# Side-chain replacements in a minibinder against a Mucilaginibacter HMA domain

The target was an HMA domain-containing protein from an unclassified Mucilaginibacter, and its sequence may represent just one domain: MKQVEIFKTNICNANQSDQVIQLLSERFQEYKANFDLDDCDQILRIETAFGVINNAKIKQLLASAGYFCQELPD

The starting design was an 87-residue minibinder: QELPRMSAAEYAAATRAINRLAPESVRRYFRAILRALRNGTSVARIRVSAAMRQELGRHLRRLRRAGYRDPVGRRALRRIVRAYRRL

Structure prediction before any mutation:
């Protein structure tokens, strides 16, 4: 069963989202990432088929790139 | 944190809104989401293509822009959006 984590961000355009997707793919080859930039929370969705998503490292990666990133609860 | 089940009032409001959507393929997916929310079951088992996910998102954005005047409808829509994000 897949696992999904949802994050609020301040990413607002395709250049920023493409940069972050590239960074995520380099660090976490097992995660699939997509953005919903039209959502009021600028949603980053991370999915993995197996294992546990490391939310702390995702937040650290976005922060190091200069972006806000906060988990959204269910 | 345990997700609360969708209330009967919220379910009815969401059903009325979803019934106005077209096409039927879109309505089928939203009804599946509503049943999961009403029953307290996971939406992760609903299989959706990337293209359909985008189509569902467009309909949700239209519903959110149209707005609801009553708090029951607004809560129902919020629940659907949160479930959609995890689809």
């Amino acid at each position: 069963m897949k696992q999904v984590e949802i994050f609020k961000t301040n990413i607002c355009n395709a250049n920023q989202s493409d940069q972050v997707i590239q960074l995520l793919s380099e660090r976490f080859q097992e995660y699939k990432a997509n953005f919903d930039l039209d959502d009021c929370d600028q949603i980053l969705r991370i999915e993995t088929a197996f294992g546990v998503i490391n939310n702390a490292k995702i937040k650290q990666l976005l922060a190091s790139a200069g972006y806000f990133c906060q988990e959204l609860p269910d | 944190q345990e997700l609360p089940r969708m209330s009967a009032a919220e379910y009815a409001a969401a059903t009325r809104a979803i019934n106005r959507l077209a096409p039927e393929s879109v309505r089928r997916y939203f009804r599946a989401i509503l049943r999961a929310l009403r029953n307290g079951t996971s939406v992760a088992r609903i299989r959706v293509s990337a293209a359909m996910r985008q189509e569902l998102g467009r309909h949700l954005r239209r519903l959110r822009r149209a707005g609801y005047r009553d708090p029951v409808g607004r809560r129902a829509l919020r629940r659907i959006v949160r479930a959609y994000r995890r689809l």

The site on the target combined strand residues V4, I6, D36, I43 and R45 with loop residues K2, D39, C40, D41, L72, P73 and D74. It was rich in aspartates, with a few hydrophobic side chains among them. The starting binder met it mainly with arginines from helices 3 and 4, along with L3 and L87 near the ends of the chain.

Every structure and effect on binding described here is a computed best guess, not a measurement. Each variant was made from the running best and compared with it.

## R64Q

In helix 3 of the binder, R64 formed a salt bridge with the target's D39. Replacing it with a neutral glutamine was computed to be favorable, and the variant became the running best.

Q64 had no steady contact with the target in this model, so the contacts did not explain the gain. Apparently this particular salt bridge was dispensable.

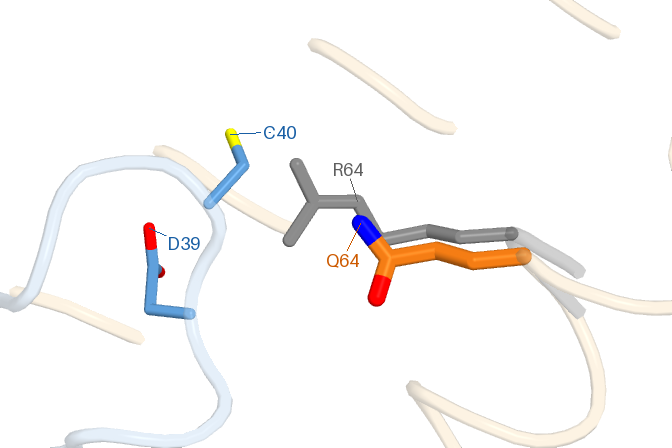
R64Q beside target residues D39 and C40, with the old side chain in gray, the new one in orange and the target's residues in blue. Dashes in these pictures mark polar contacts in a single prediction; the description keeps to bonds found in a majority of the models.

## R86K

The binder's R86, at the end of helix 4, hydrogen-bonded to the backbone of the target's V4, packed against I6 and D74, and formed a salt bridge with D74. With lysine in its place, the modelled interface deteriorated, and arginine stayed.

The variant could not be placed on the target with confidence. Lysine keeps the positive charge but lacks arginine's flat guanidinium group, which can donate hydrogen bonds in several directions. Charge alone was probably not enough here.

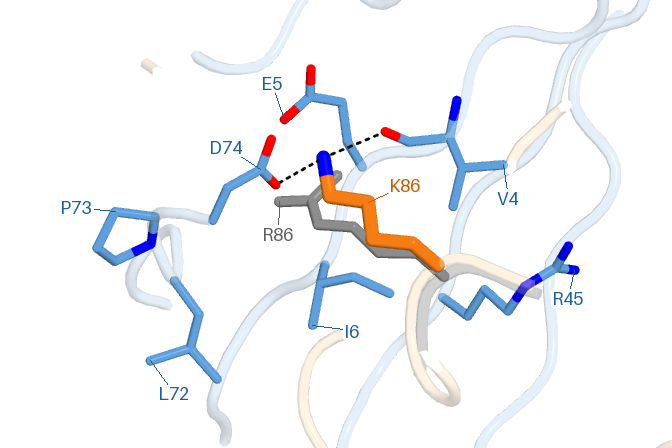
R86K with target residues V4, I6, L72 and D74 among those shown.

## R85Q

Next door in helix 4, the binder's R85 lay against the target's I6 and I43 and made salt bridges with D39 and D41. Glutamine was predicted to be harmful at this position and was not kept.

No reliable binding arrangement emerged. A neutral amide cannot form those salt bridges, and it presumably offered too little in exchange.

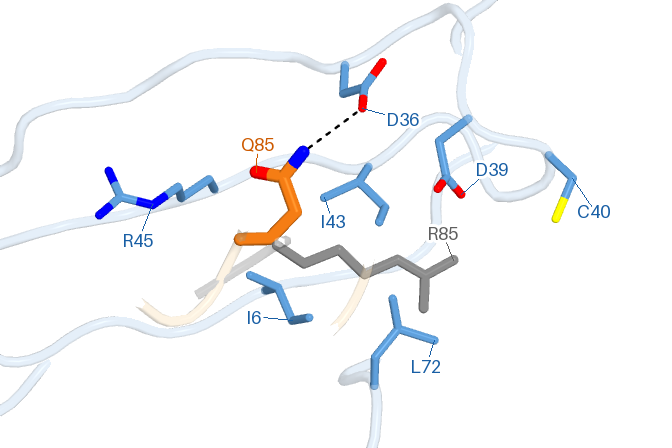
R85Q and its target surroundings, including I6, D39 and I43.

## R86L

Leucine offered a purely hydrophobic alternative to the binder's R86, which touched the target's V4, I6 and D74. The replacement was computed to be strongly unfavorable, leaving the running best unchanged.

The binder's position became uncertain. Leucine might suit I6, but it can neither donate a hydrogen bond from its side chain nor pair with an aspartate.

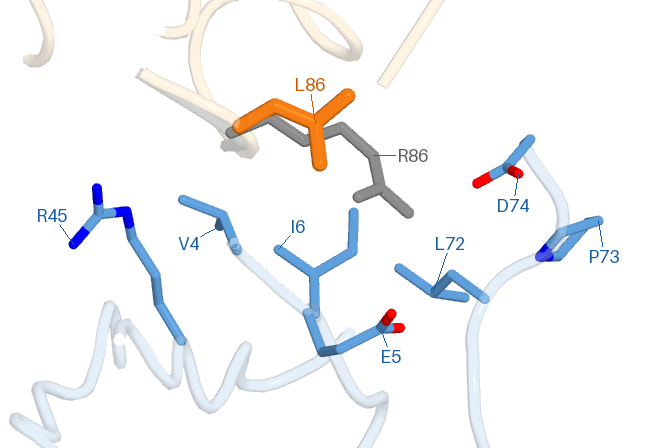
R86L near V4, I6 and D74 of the target.

## R86V

This variant put a short, branched valine where the binder's R86 had reached the target's V4 backbone, I6 and D74. The modelled interface deteriorated sharply, and the variant was dropped.

Again there was no dependable placement. Valine lacks both the reach and the polar tip of arginine, and its preference against helices may have added to the cost.

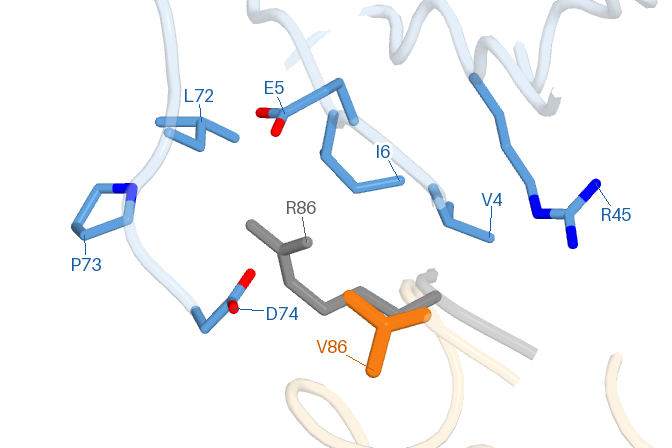
R86V, shown with target residues including V4, I6 and D74.

## Y84D

The binder's Y84, also in helix 4, only grazed the target's D36. Aspartate there was predicted to be very harmful, so tyrosine remained.

The complex had no well-defined arrangement, which the loss of so light a contact hardly explained. A negative charge near D36 may have been repelled, or the aromatic ring may have been supporting the binder's own fold.

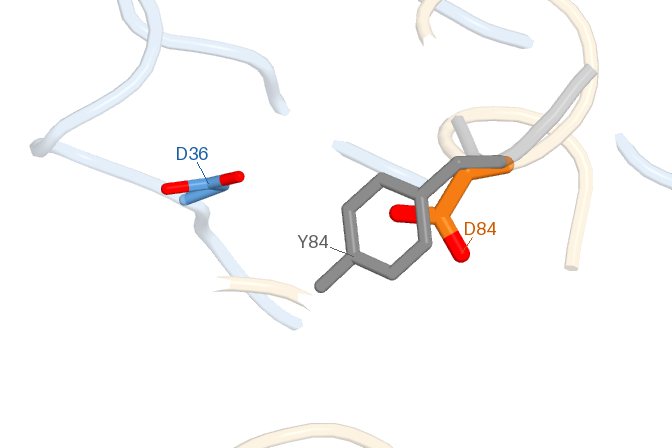
Y84D near the target's D36, with the variant laid onto the earlier design's pose.

## R86N

Asparagine brought a small polar amide to binder position 86, where arginine had engaged the target's V4 backbone, I6 and D74. The computed effect was highly unfavorable, and the replacement was discarded.

The model gave no trustworthy pose. Asparagine can donate hydrogen bonds, but it was probably too short to span the same partners, and it had no charge to offer D74.

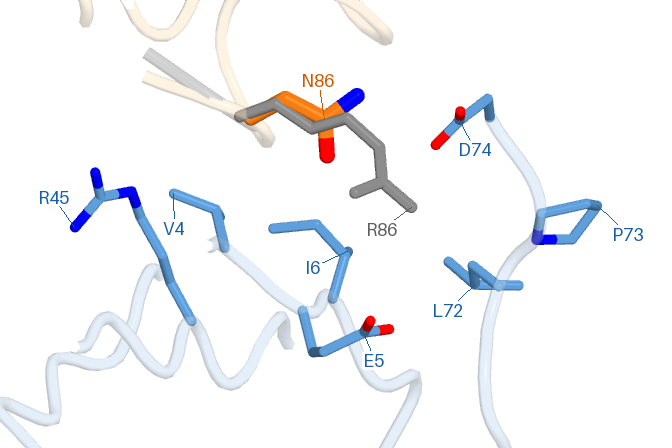
R86N laid onto the earlier design's pose, near target residues V4, I6 and D74.

## R85H

Histidine replaced the binder's R85, which packed against the target's I6 and I43 and paired with D39 and D41. The modelled interface improved greatly, and R64Q/R85H became the running best.

H85 hydrogen-bonded to the target's D36, packed against D36 and I43, and made a backbone hydrogen bond to R45. The binder also shifted, and its R78 now formed salt bridges with D39 and D41 while resting against C40. In the move, binder R61 stopped packing against target D38, and binder R86 lost its hydrogen bond to the V4 backbone.

The compact ring seems to have fitted between D36 and I43 while leaving the acidic loop to another arginine. The benefit probably came from this whole rearrangement.

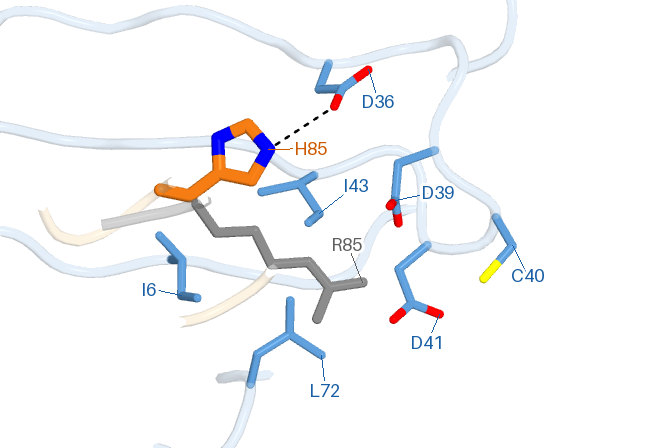
R85H among target residues including D36, D39, D41 and I43.

## V81K

In helix 4, the binder's V81 made only glancing contact with the target's D39 and I43. Lysine was predicted to be very harmful and was not carried forward.

Locally the new contacts looked attractive: K81 packed against the target's D39 and L72 and formed salt bridges with D39 and D41. But the binder moved, and its R78 lost its hold on D39, C40 and D41. New contacts from binder Q1 to target Q3 and V4, and from binder R61 to target D38, did not compensate. The lysine likely competed for aspartates that R78 already served.

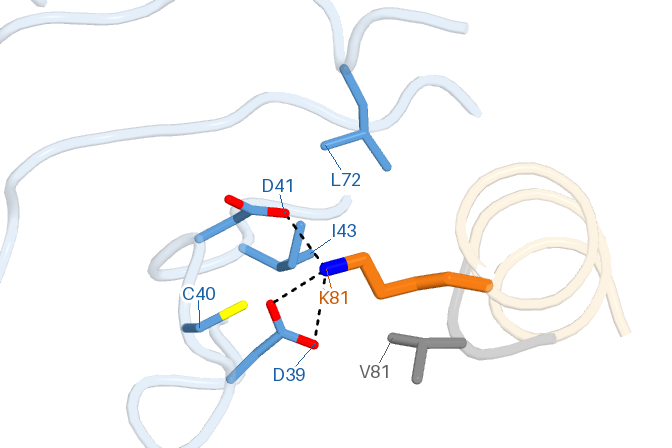
V81K with target residues D39, C40, D41, I43 and L72.

## L87T

The binder's C-terminal L87 made backbone hydrogen bonds to the target's K2 and R45. Threonine was predicted to be harmless but brought no clear gain, so the running best kept leucine.

T87 retained the backbone bond to R45, though not the one to K2. Because this residue interacted through its main chain, the identity of its side chain may have mattered little.

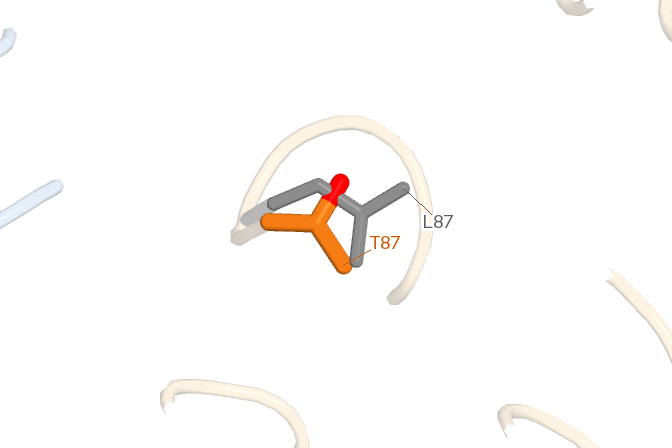
L87T, with no target residue close enough to be drawn.

## H85K

The binder's H85 hydrogen-bonded to the target's D36, packed against D36 and I43, and bonded through its backbone to R45. A change to lysine was computed to be strongly unfavorable, and histidine stayed.

The binder no longer had a convincing position on the target. Together with the glutamine and arginine results, this suggested that the spot rewarded the shape and hydrogen-bonding geometry of histidine's ring more than a flexible polar or positive side chain.

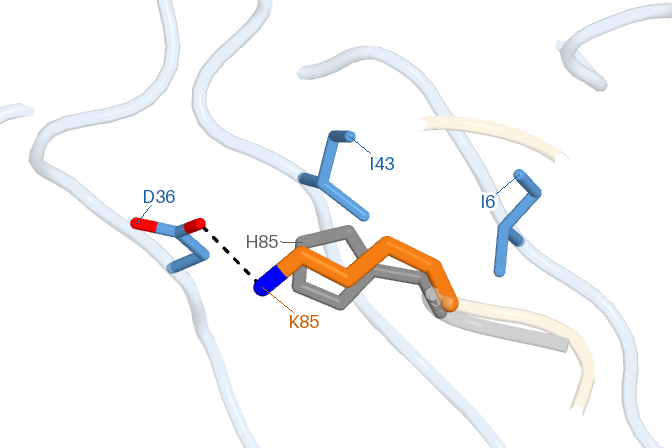
H85K next to the target's I6, D36 and I43.

## R86I

In the shifted pose, the binder's R86 packed against the target's I6, hydrogen-bonded to the L72 backbone and formed a salt bridge with D74. With isoleucine, the modelled interface deteriorated severely, and the variant was set aside.

Its placement was unresolved. As with leucine and valine, a hydrophobic side chain apparently could not stand in for arginine's polar contacts.

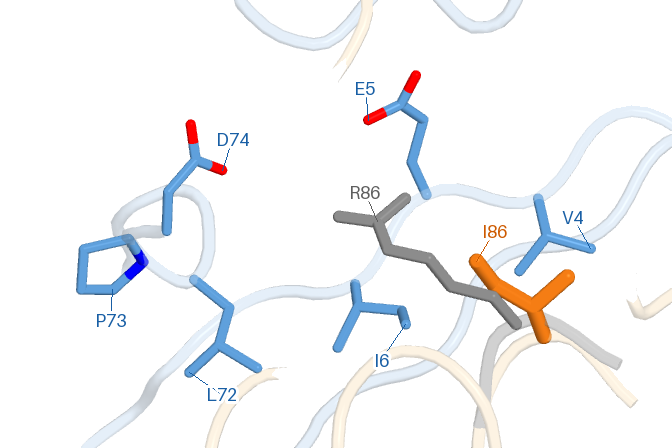
R86I with target residues including I6, L72 and D74.

## R86K with H85 in place

Lysine was now tested in the R64Q/R85H background, where the binder's R86 contacted the target's I6, L72 backbone and D74. It was predicted to be very harmful, and arginine was retained.

This time a pose was defined. K86 kept the I6 packing and the D74 salt bridge, but hydrogen-bonded to the backbone of V4 instead of L72. Elsewhere, binder R78 lost its salt bridge with target D39, and binder R82 let go of target L72 and P73. Binder V81 gained packing against D39, and R82 gained a salt bridge with D41. Arginine at 86 may therefore have helped position the rest of helix 4, beyond supplying a charge.

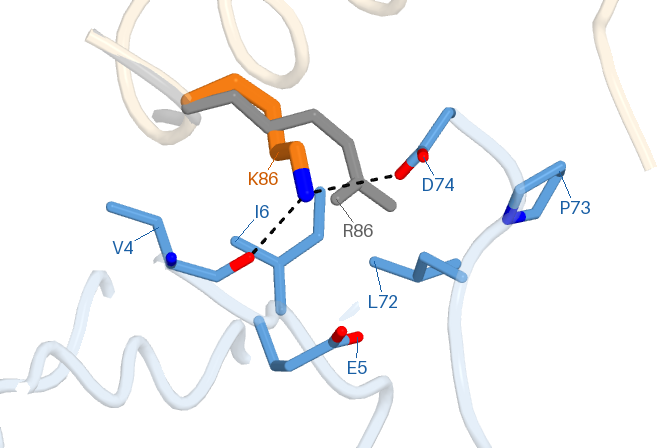
R86K near the target's V4, I6, L72 and D74.

## R78N

The binder's R78, in helix 4, bridged to the target's D39 and D41 and packed against C40. Asparagine was computed to be highly unfavorable and was not adopted.

N78 merely brushed C40, and binder R82 lost its hydrogen bond to the target's P73 backbone. A short, neutral side chain presumably could not hold the acidic loop.

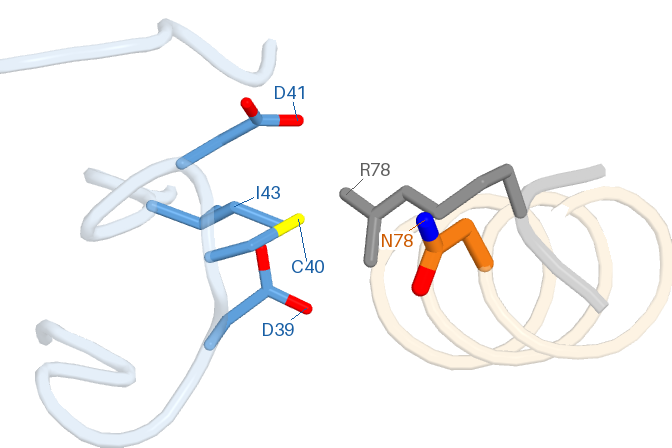
R78N with target residues D39, C40, D41 and I43.

## R86N with H85 in place

Asparagine also returned in the newer background, replacing the binder arginine that touched the target's I6, L72 backbone and D74. The modelled interface deteriorated greatly, so the running best stood.

No credible pose was found. The shift that came with H85 evidently had not made a short amide any more suitable.

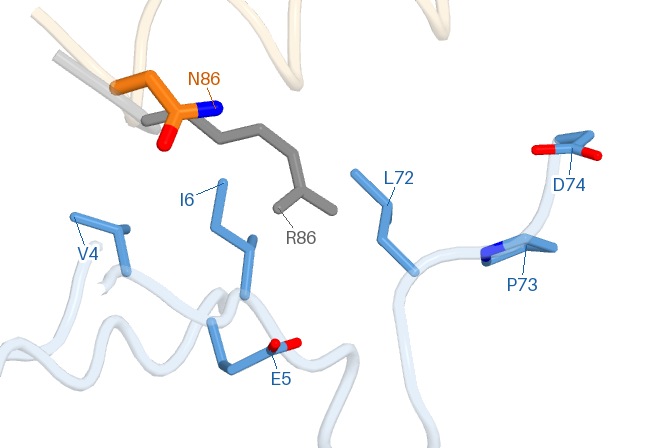
R86N beside target residues including I6, L72 and D74.

## R78S

A small serine took the place of the binder's R78 and its contacts with the target's D39, C40 and D41. The replacement was predicted to be very harmful and was left behind.

S78 made no lasting contact, and binder R82 again lost its bond to the target's P73 backbone. Binder V81 picked up packing against D39, while binder E2 came close to the like-charged target D74. The missing salt bridges were the likeliest main cost.

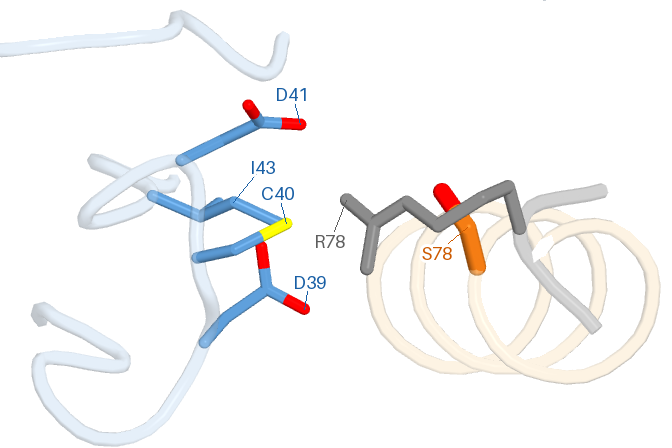
R78S near D39, C40, D41 and I43 of the target.

## L3I

In the binder's N-terminal loop, L3 packed against the target's D74. Its isomer isoleucine was computed to be favorable, making L3I/R64Q/R85H the running best.

I3 still packed against D74, and binder R86 gained a hydrogen bond to the target's P73 backbone. The different branching may have let the neighboring groups settle more snugly, although the contacts at position 3 itself showed no clear reason.

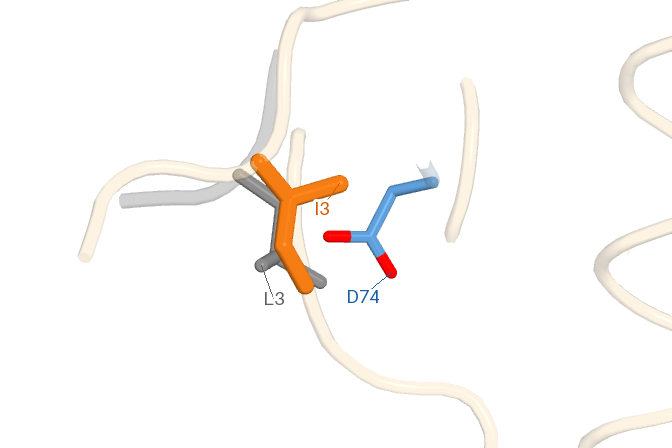
L3I next to the target's D74.

## R78Q

Glutamine, a longer amide than asparagine, replaced the binder's R78 where it met the target's D39, C40 and D41. The modelled interface deteriorated sharply, and arginine stayed.

Q78 only skimmed D41. Binder R82 gained a salt bridge with that aspartate but lost its packing against target L72, and binder R86 lost its bond to the P73 backbone. All the neutral replacements at 78 had fared badly, suggesting a need for charge, reach or both.

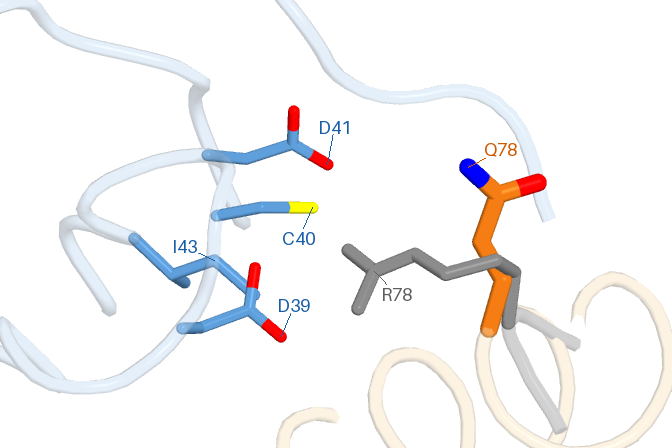
R78Q with the target's D39, C40, D41 and I43.

## The best design and what this target wants

The best design overall was L3I/R64Q/R85H, with a confidently modelled interface that was predicted to be far better than the starting one: QEIPRMSAAEYAAATRAINRLAPESVRRYFRAILRALRNGTSVARIRVSAAMRQELGRHLRRLQRAGYRDPVGRRALRRIVRAYHRL

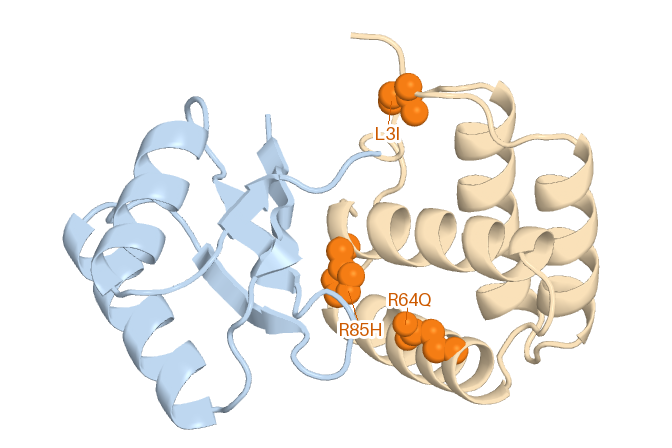
The whole final complex, with the target in pale blue, the binder in pale orange and the side chains that differ from the start as orange spheres.

The predictions favored an interface carried by binder helix 4. They called for arginine at 78 to pair with the target's D39 and D41, and histidine at 85 to hydrogen-bond to D36 and pack against I43. They also favored arginine at 86, which combined packing on I6, a salt bridge with D74 and hydrogen bonds to the L72 and P73 backbone. Binder R79 contacted target D74, and binder R82 lay across I6, L72 and P73 with hydrogen bonds to the P73 and D74 backbone, though neither was tested by replacement.

At the edges, the models preferred isoleucine at binder position 3 and glutamine at 64, which hydrogen-bonded to the target's D39 in the final complex. Position 87 worked through its backbone and accepted either leucine or threonine.

The predictions argued against shorter, neutral side chains at binder position 78, lysine or glutamine at 85, aspartate at 84, and lysine, asparagine or aliphatic residues at 86. They also disfavored a lysine at 81 that seemed to compete with R78. Acidic as the site was, the modelled interface depended on where each positive charge sat and which side chain carried it.